A methionine on one helix of this YCII-related domain-containing protein from Alphaproteobacteria offers a binder a flexible, hydrophobic side chain to pack against. An arginine sits a turn further along, with loops and a strand nearby. The binder is a nanobody, and each chain is numbered sequentially. All structures and effects described here are computed predictions, not measurements.

Target: MKPRFVLVVASSPKPGRESEYAEWYDLVHLPDVCKAKGVLNGRRLIALDSSPATPPGAQISVFDLDVEDPAAVMAEIMERTRSGEFGSSDSVDSASVKIWYYKPA

Starting nanobody: QVQLQESGGGLVQAGGSLRLSCVASGRTISNDFMVWFRQAPGKERKFVAAILNENTFYAESVKGRFTISRDNAKNTVHLQMNSLKPEDTAVYYCHSFSLSTRESYWGKGTQVTVSS

Mutations are always in the nanobody, and each variant is compared with the working design, the best one so far.

## Variant 1: position 97

Changing phenylalanine 97 to leucine in CDR3 makes predicted binding much stronger. Phe97 lies against target Met78, Thr81 and Arg82; leucine keeps Met78 and Arg82 and trades Thr81 for Glu79. The nanobody shifts, bringing its Phe33 onto target Ala75 and its Phe47 onto Ala72, while its Asn53 gives up two hydrogen bonds. The smaller side chain probably lets it settle better against the helix. This becomes the working design.

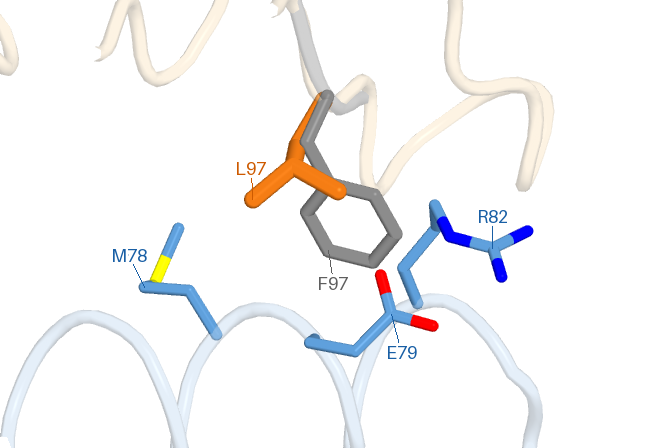
Phenylalanine 97 to leucine by target Met78, Glu79 and Arg82, with the old binder overlaid on the new pose (old side chain gray, new orange, target blue). In every panel, a dashed line is a polar contact in that particular model; only those that persist from model to model count as bonds in the text.

## Variant 2: positions 33 and 54

With phenylalanine 33 to tyrosine and glutamate 54 to tyrosine, computed binding goes down sharply, and no reliable pose emerges. Phe33 in CDR1 rests on target Ala75 and Met78, whereas Glu54 has no consistent partner. A hydroxyl may suit that nonpolar patch poorly, but either mutation could be responsible.

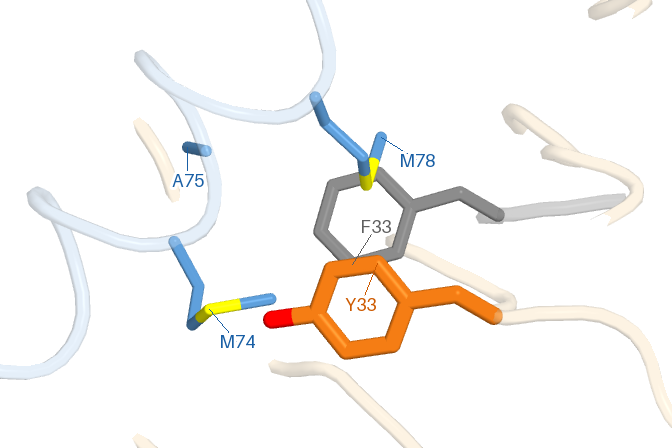
Phenylalanine 33 to tyrosine near target Met74, Ala75 and Met78.

## Variant 3: position 104

Serine 104 to phenylalanine is predicted to be strongly deleterious. Ser104 in CDR3 touches target Arg82, and with the ring the nanobody cannot be placed confidently. Aromatics can stack on arginine, but there may be too little room here.

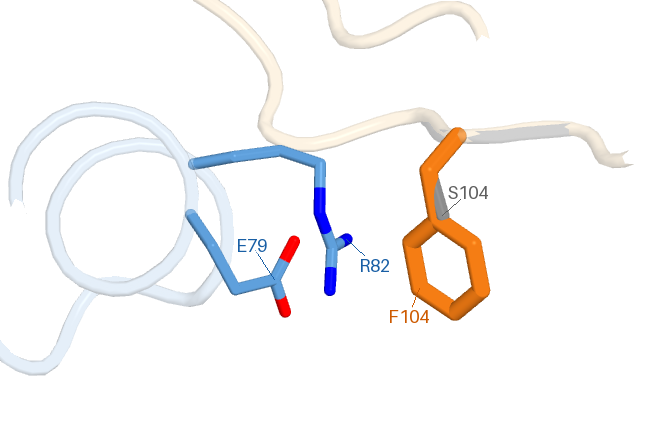
Serine 104 to phenylalanine near target Glu79 and Arg82, overlaid on the earlier pose.

## Variant 4: positions 33, 52 and 104

Phenylalanine 33 to leucine, leucine 52 to tyrosine and serine 104 to threonine together are predicted to impair binding severely. The original residues at 33 and 52 both touch target Met78, and Ser104 meets Arg82. Reshaping two partners of the methionine may spoil the fit, though no dependable pose confirms it.

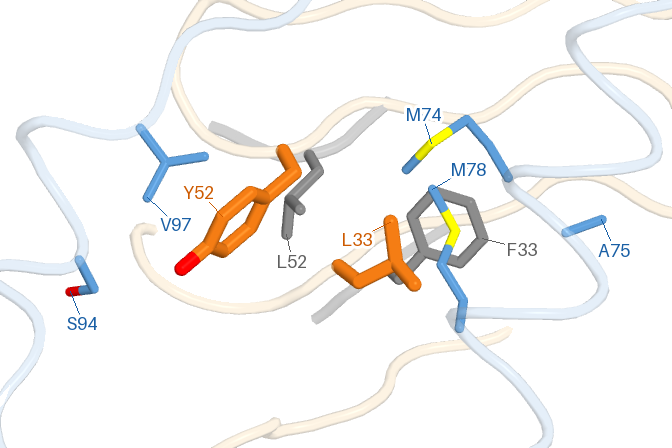
Phenylalanine 33 to leucine and leucine 52 to tyrosine near target Met74, Ala75, Met78 and Val97.

## Variant 5: position 57

For phenylalanine 57 to tryptophan, the predicted effect is strongly negative. Phe57 in CDR2 bridges Met74 on the target helix and Ile99 and Tyr101 on its strand. Tryptophan leaves the placement uncertain, suggesting that this hydrophobic site is particular about shape.

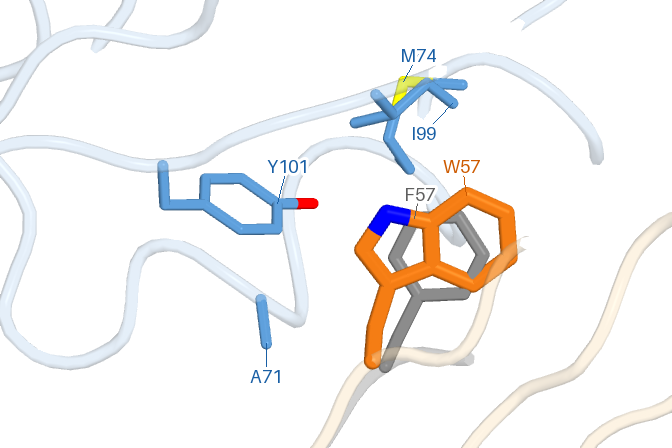
Phenylalanine 57 to tryptophan near target Met74, Ile99 and Tyr101.

## Variant 6: positions 55 and 57

Pairing asparagine 55 to serine with phenylalanine 57 to tryptophan makes predicted binding much weaker, with no convincing pose. Asn55 hydrogen-bonds to the backbone of target Val97 and Ile99. Since the tryptophan is damaging alone, this says little about serine.

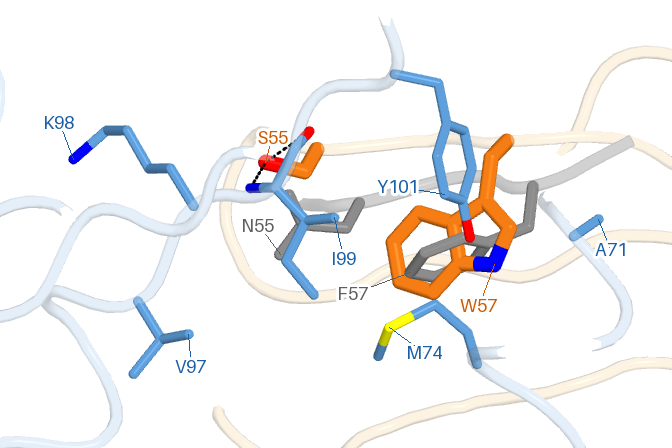
Asparagine 55 to serine and phenylalanine 57 to tryptophan near target Met74, Val97, Ile99 and Tyr101.

## Variant 7: positions 31 and 97

Asparagine 31 to threonine with leucine 97 to phenylalanine sends computed binding far down. Thr31 gains a contact with target Ala95, but the restored ring touches only Thr81 and Arg82, losing Met78 and Glu79. The nanobody moves, and its Phe33 leaves target Ala75. Given variant 1, the phenylalanine is the likelier cause.

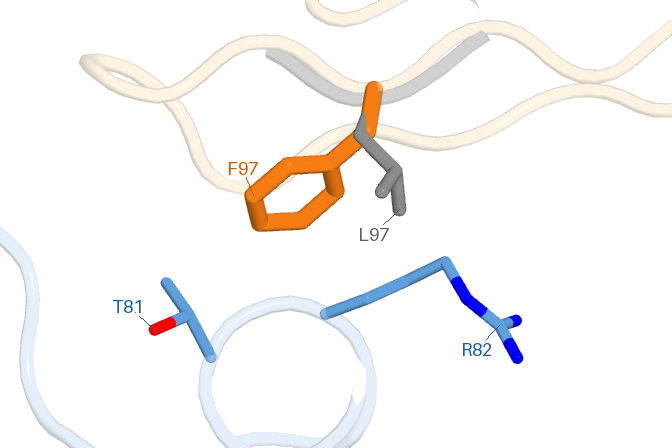
Leucine 97 to phenylalanine by target Thr81 and Arg82, with the old binder overlaid on the new pose.

## Variant 8: positions 58, 97 and 102

Tyrosine 58 to phenylalanine, leucine 97 to tryptophan and arginine 102 to tyrosine are jointly predicted to be highly deleterious. Position 58 loses its faint contact with target Asp69 and Ala71, and Trp97 reaches Ala75 but leaves Arg82. Tyr102 lies against Met78, Thr81, Arg82 and Ser88, without the arginine's hydrogen bonds to Arg82 and Ser83. The pose shifts, and the added aromatic packing apparently fails to repay the losses.

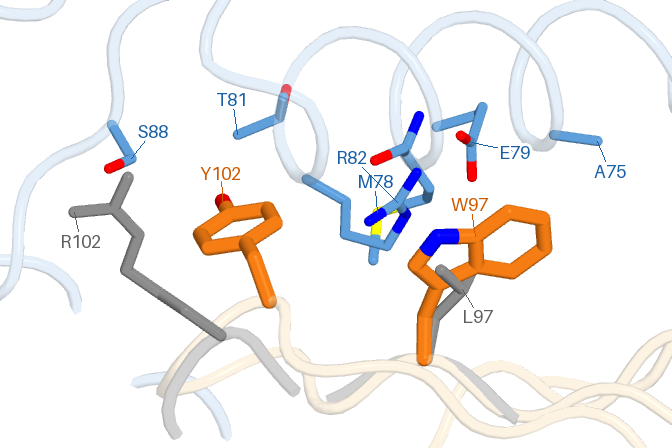
Leucine 97 to tryptophan and arginine 102 to tyrosine by target Ala75, Met78, Arg82 and Ser88, with the old binder overlaid on the new pose.

## Variant 9: positions 57, 59 and 97

Combining phenylalanine 57 to isoleucine, alanine 59 to glutamine and leucine 97 to phenylalanine has a large negative predicted effect. Ala59 only grazes target Asp69 and Ala71, but the other mutations alter the packing on Met74 and Met78. No trustworthy pose results, and the causes cannot be separated.

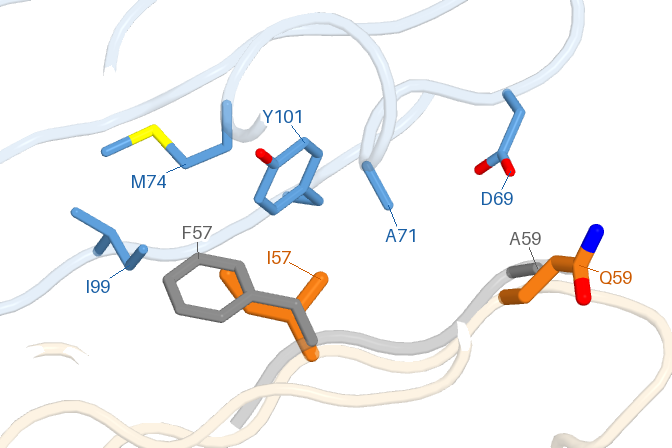
Phenylalanine 57 to isoleucine and alanine 59 to glutamine near target Asp69, Ala71, Met74 and Tyr101.

## Variant 10: positions 54, 99 and 102

After glutamate 54 to serine, leucine 99 to alanine and arginine 102 to isoleucine, predicted binding is far weaker and the pose unresolved. Alanine probably cannot match the reach of binder Leu99 to target Met78, Thr81 and Arg82. Isoleucine also lacks the polar group with which Arg102 bonds to the target backbone.

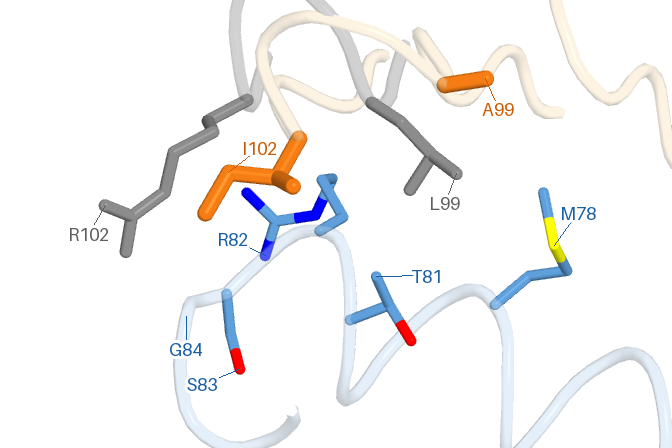
Leucine 99 to alanine and arginine 102 to isoleucine near target Met78, Thr81, Arg82 and Ser83, overlaid on the earlier pose.

## Variant 11: positions 57 and 102

Phenylalanine 57 to tyrosine plus arginine 102 to threonine is predicted to impair binding greatly. The first adds a hydroxyl near target Met74 and Ile99; the second is probably too short to bond to the backbone of Arg82 and Ser83. Either might explain why no clear pose forms.

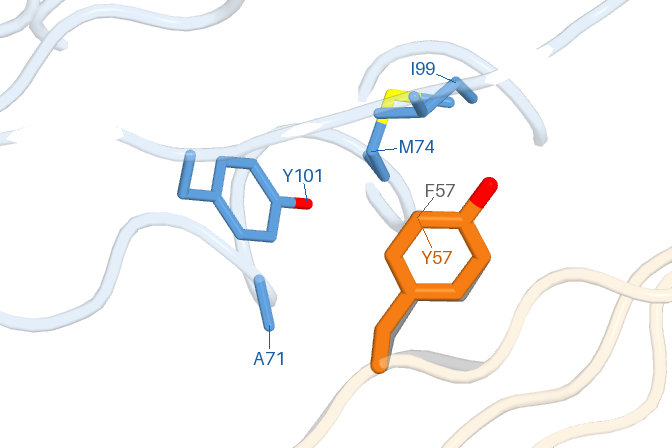
Phenylalanine 57 to tyrosine near target Met74, Ile99 and Tyr101, overlaid on the earlier pose.

## Variant 12: positions 33 and 54

With phenylalanine 33 to methionine and glutamate 54 to aspartate, computed binding drops steeply and the placement is unreliable. The acidic swap is conservative and away from any steady contact, so suspicion falls on losing the ring against target Ala75 and Met78.

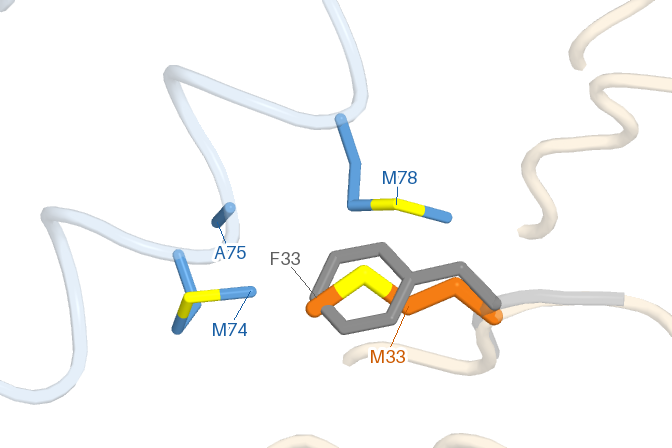
Phenylalanine 33 to methionine near target Met74, Ala75 and Met78.

## Variant 13: positions 52, 102 and 103

Leucine 52 to valine, arginine 102 to lysine and glutamate 103 to methionine give much weaker predicted binding, with no settled pose. Valine shortens a side chain touching target Met78, and Glu103 only brushes Arg82. Lysine keeps the charge but may not reproduce arginine's hydrogen bonds. None is tested alone.

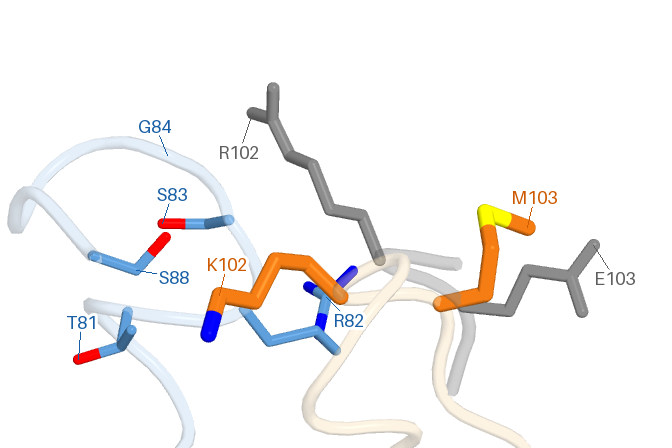
Arginine 102 to lysine and glutamate 103 to methionine near target Arg82, Ser83 and Ser88, overlaid on the earlier pose.

## Variant 14: positions 30, 31 and 100

Serine 30 to isoleucine, asparagine 31 to glycine and serine 100 to asparagine are together predicted to be highly beneficial. None of the old residues has a steady contact. Now Ile30 meets target Ala95, and the Gly31 backbone bonds to Ser94. Asn100 lies against Asp90 and hydrogen-bonds to Ser94, to the backbone of Ser89 and Val92, and through its own backbone to Ser88.

An amide both donates and accepts hydrogen bonds, which plausibly suits this polar loop, though the three mutations share the credit. The pose also shifts, bringing binder Phe47 onto target Met78. All three enter the working design.

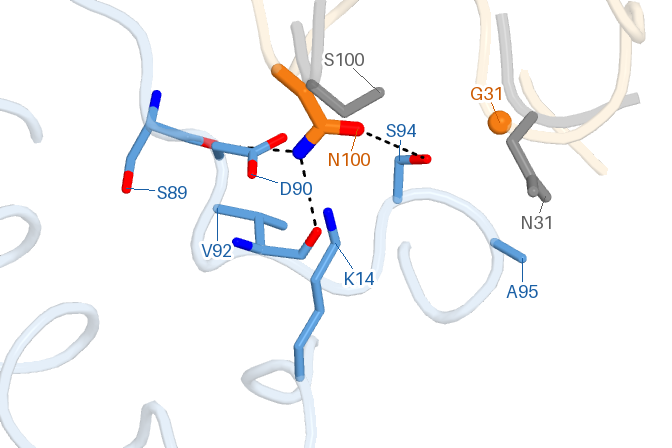
Serine 100 to asparagine and asparagine 31 to glycine by target Ser89, Asp90, Val92 and Ser94, with the old binder overlaid on the new pose.

## Variant 15: position 55

Asparagine 55 to tryptophan has a strongly negative predicted effect. Asn55 bonds to the backbone of target Val97 and Ile99 and lies against Lys98. The bulky ring probably cannot fit so close to the strand, and no credible pose is found.

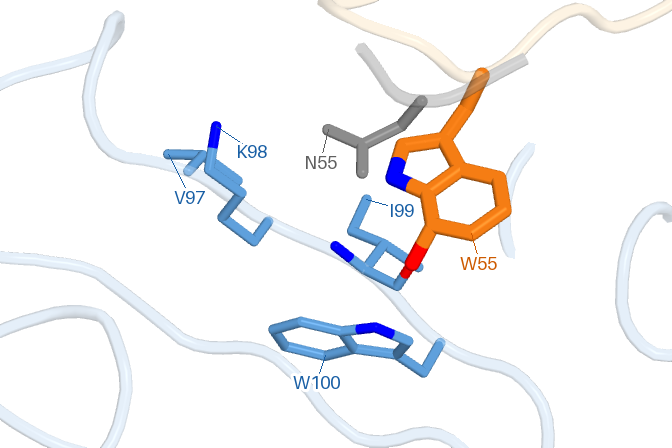
Asparagine 55 to tryptophan near target Val97, Lys98 and Ile99.

## Variant 16: positions 95 and 100

Histidine 95 to glutamine with asparagine 100 to lysine lowers computed binding. Position 95 trades packing on target Arg82 for a glancing contact with Glu79. Lys100 finds no steady partner, not even the acidic Asp90, and the pose shifts. Losing the asparagine's hydrogen bonds is a likely contributor.

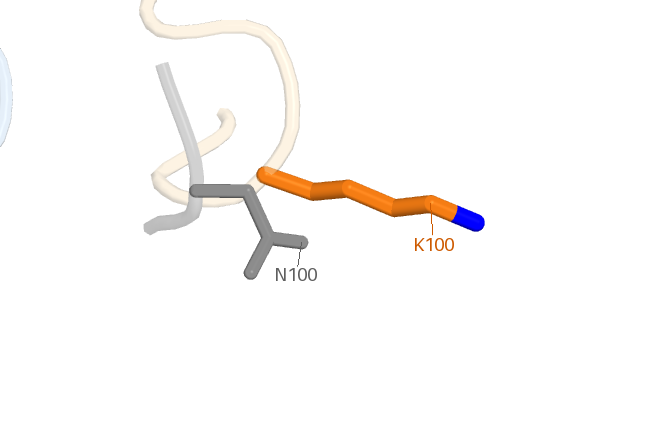
Asparagine 100 to lysine, with the old binder overlaid on the new pose and no target residue close enough to draw.

## Variant 17: positions 55 and 99

Asparagine 55 to serine with leucine 99 to isoleucine is predicted to improve binding. Ser55 keeps the backbone bond to target Ile99 but loses Val97 and Lys98. Binder Ile99 touches target Ser94 just as leucine does, while the Gly31 bond to Ser94 disappears. These contacts do not explain the gain. Both mutations join the working design.

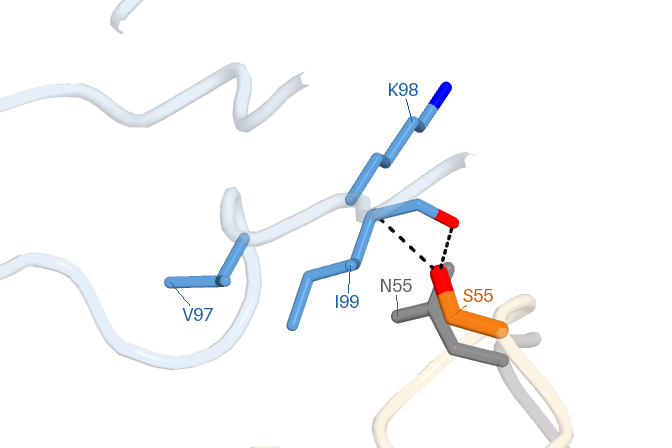
Asparagine 55 to serine beside target Val97, Lys98 and Ile99.

## Variant 18: position 100

With asparagine 100 to proline, predicted binding is much weaker. Proline keeps the backbone bond to target Ser88 and touches Val92 and Ser94, but cannot make the amide's bonds to Ser89, Val92 and Ser94. Binder Arg102 also loses its bond to target Phe86. This isolated mutation suggests that the loop needs a polar partner.

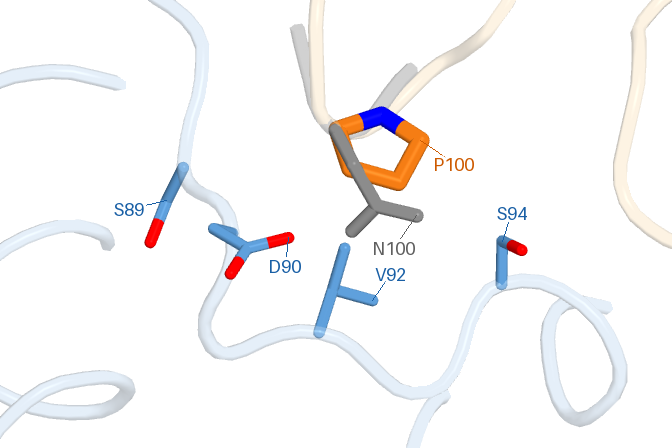
Asparagine 100 to proline by target Ser89, Asp90, Val92 and Ser94.

## What the predictions favor

The best design is variant 17, carrying Ile30, Gly31, Ser55, Leu97, Ile99 and Asn100. Its interface is confidently modelled, and its predicted binding is much stronger than the starting nanobody's.

Final nanobody: QVQLQESGGGLVQAGGSLRLSCVASGRTIIGDFMVWFRQAPGKERKFVAAILNESTFYAESVKGRFTISRDNAKNTVHLQMNSLKPEDTAVYYCHSLSINTRESYWGKGTQVTVSS

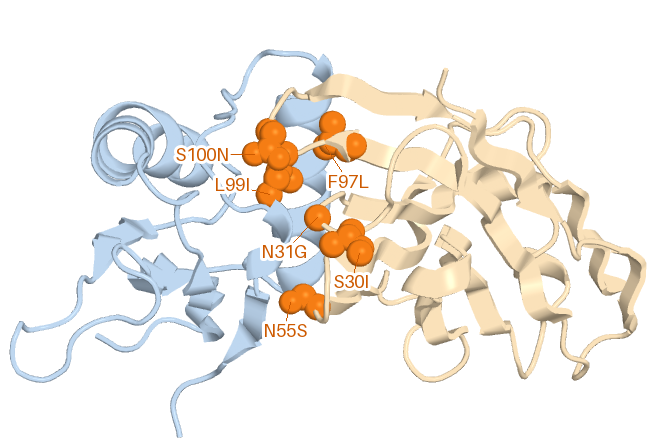
The final complex, with the target pale blue, the binder pale orange and the mutated side chains as orange spheres.

On the target helix around Met74 and Met78, the predictions favor closely fitted hydrophobic side chains: leucine rather than an aromatic at binder position 97, and phenylalanine at 33, 47 and 57. Position 47 is never varied, and 33 only alongside other mutations.

The target's strand and loops call for hydrogen bonds, largely to backbone. The favored set is Asn53 and a small polar residue at 55 along the strand, Asn100 in the loop from Ser88 to Ser94, and Arg102 reaching Gly84 and Phe86. Every variant replacing that arginine fares poorly, though each carries other mutations too.

The predictions argue against large rings at binder positions 55 and 104, tryptophan at 57, and replacements at 100 that give up the asparagine's hydrogen bonds.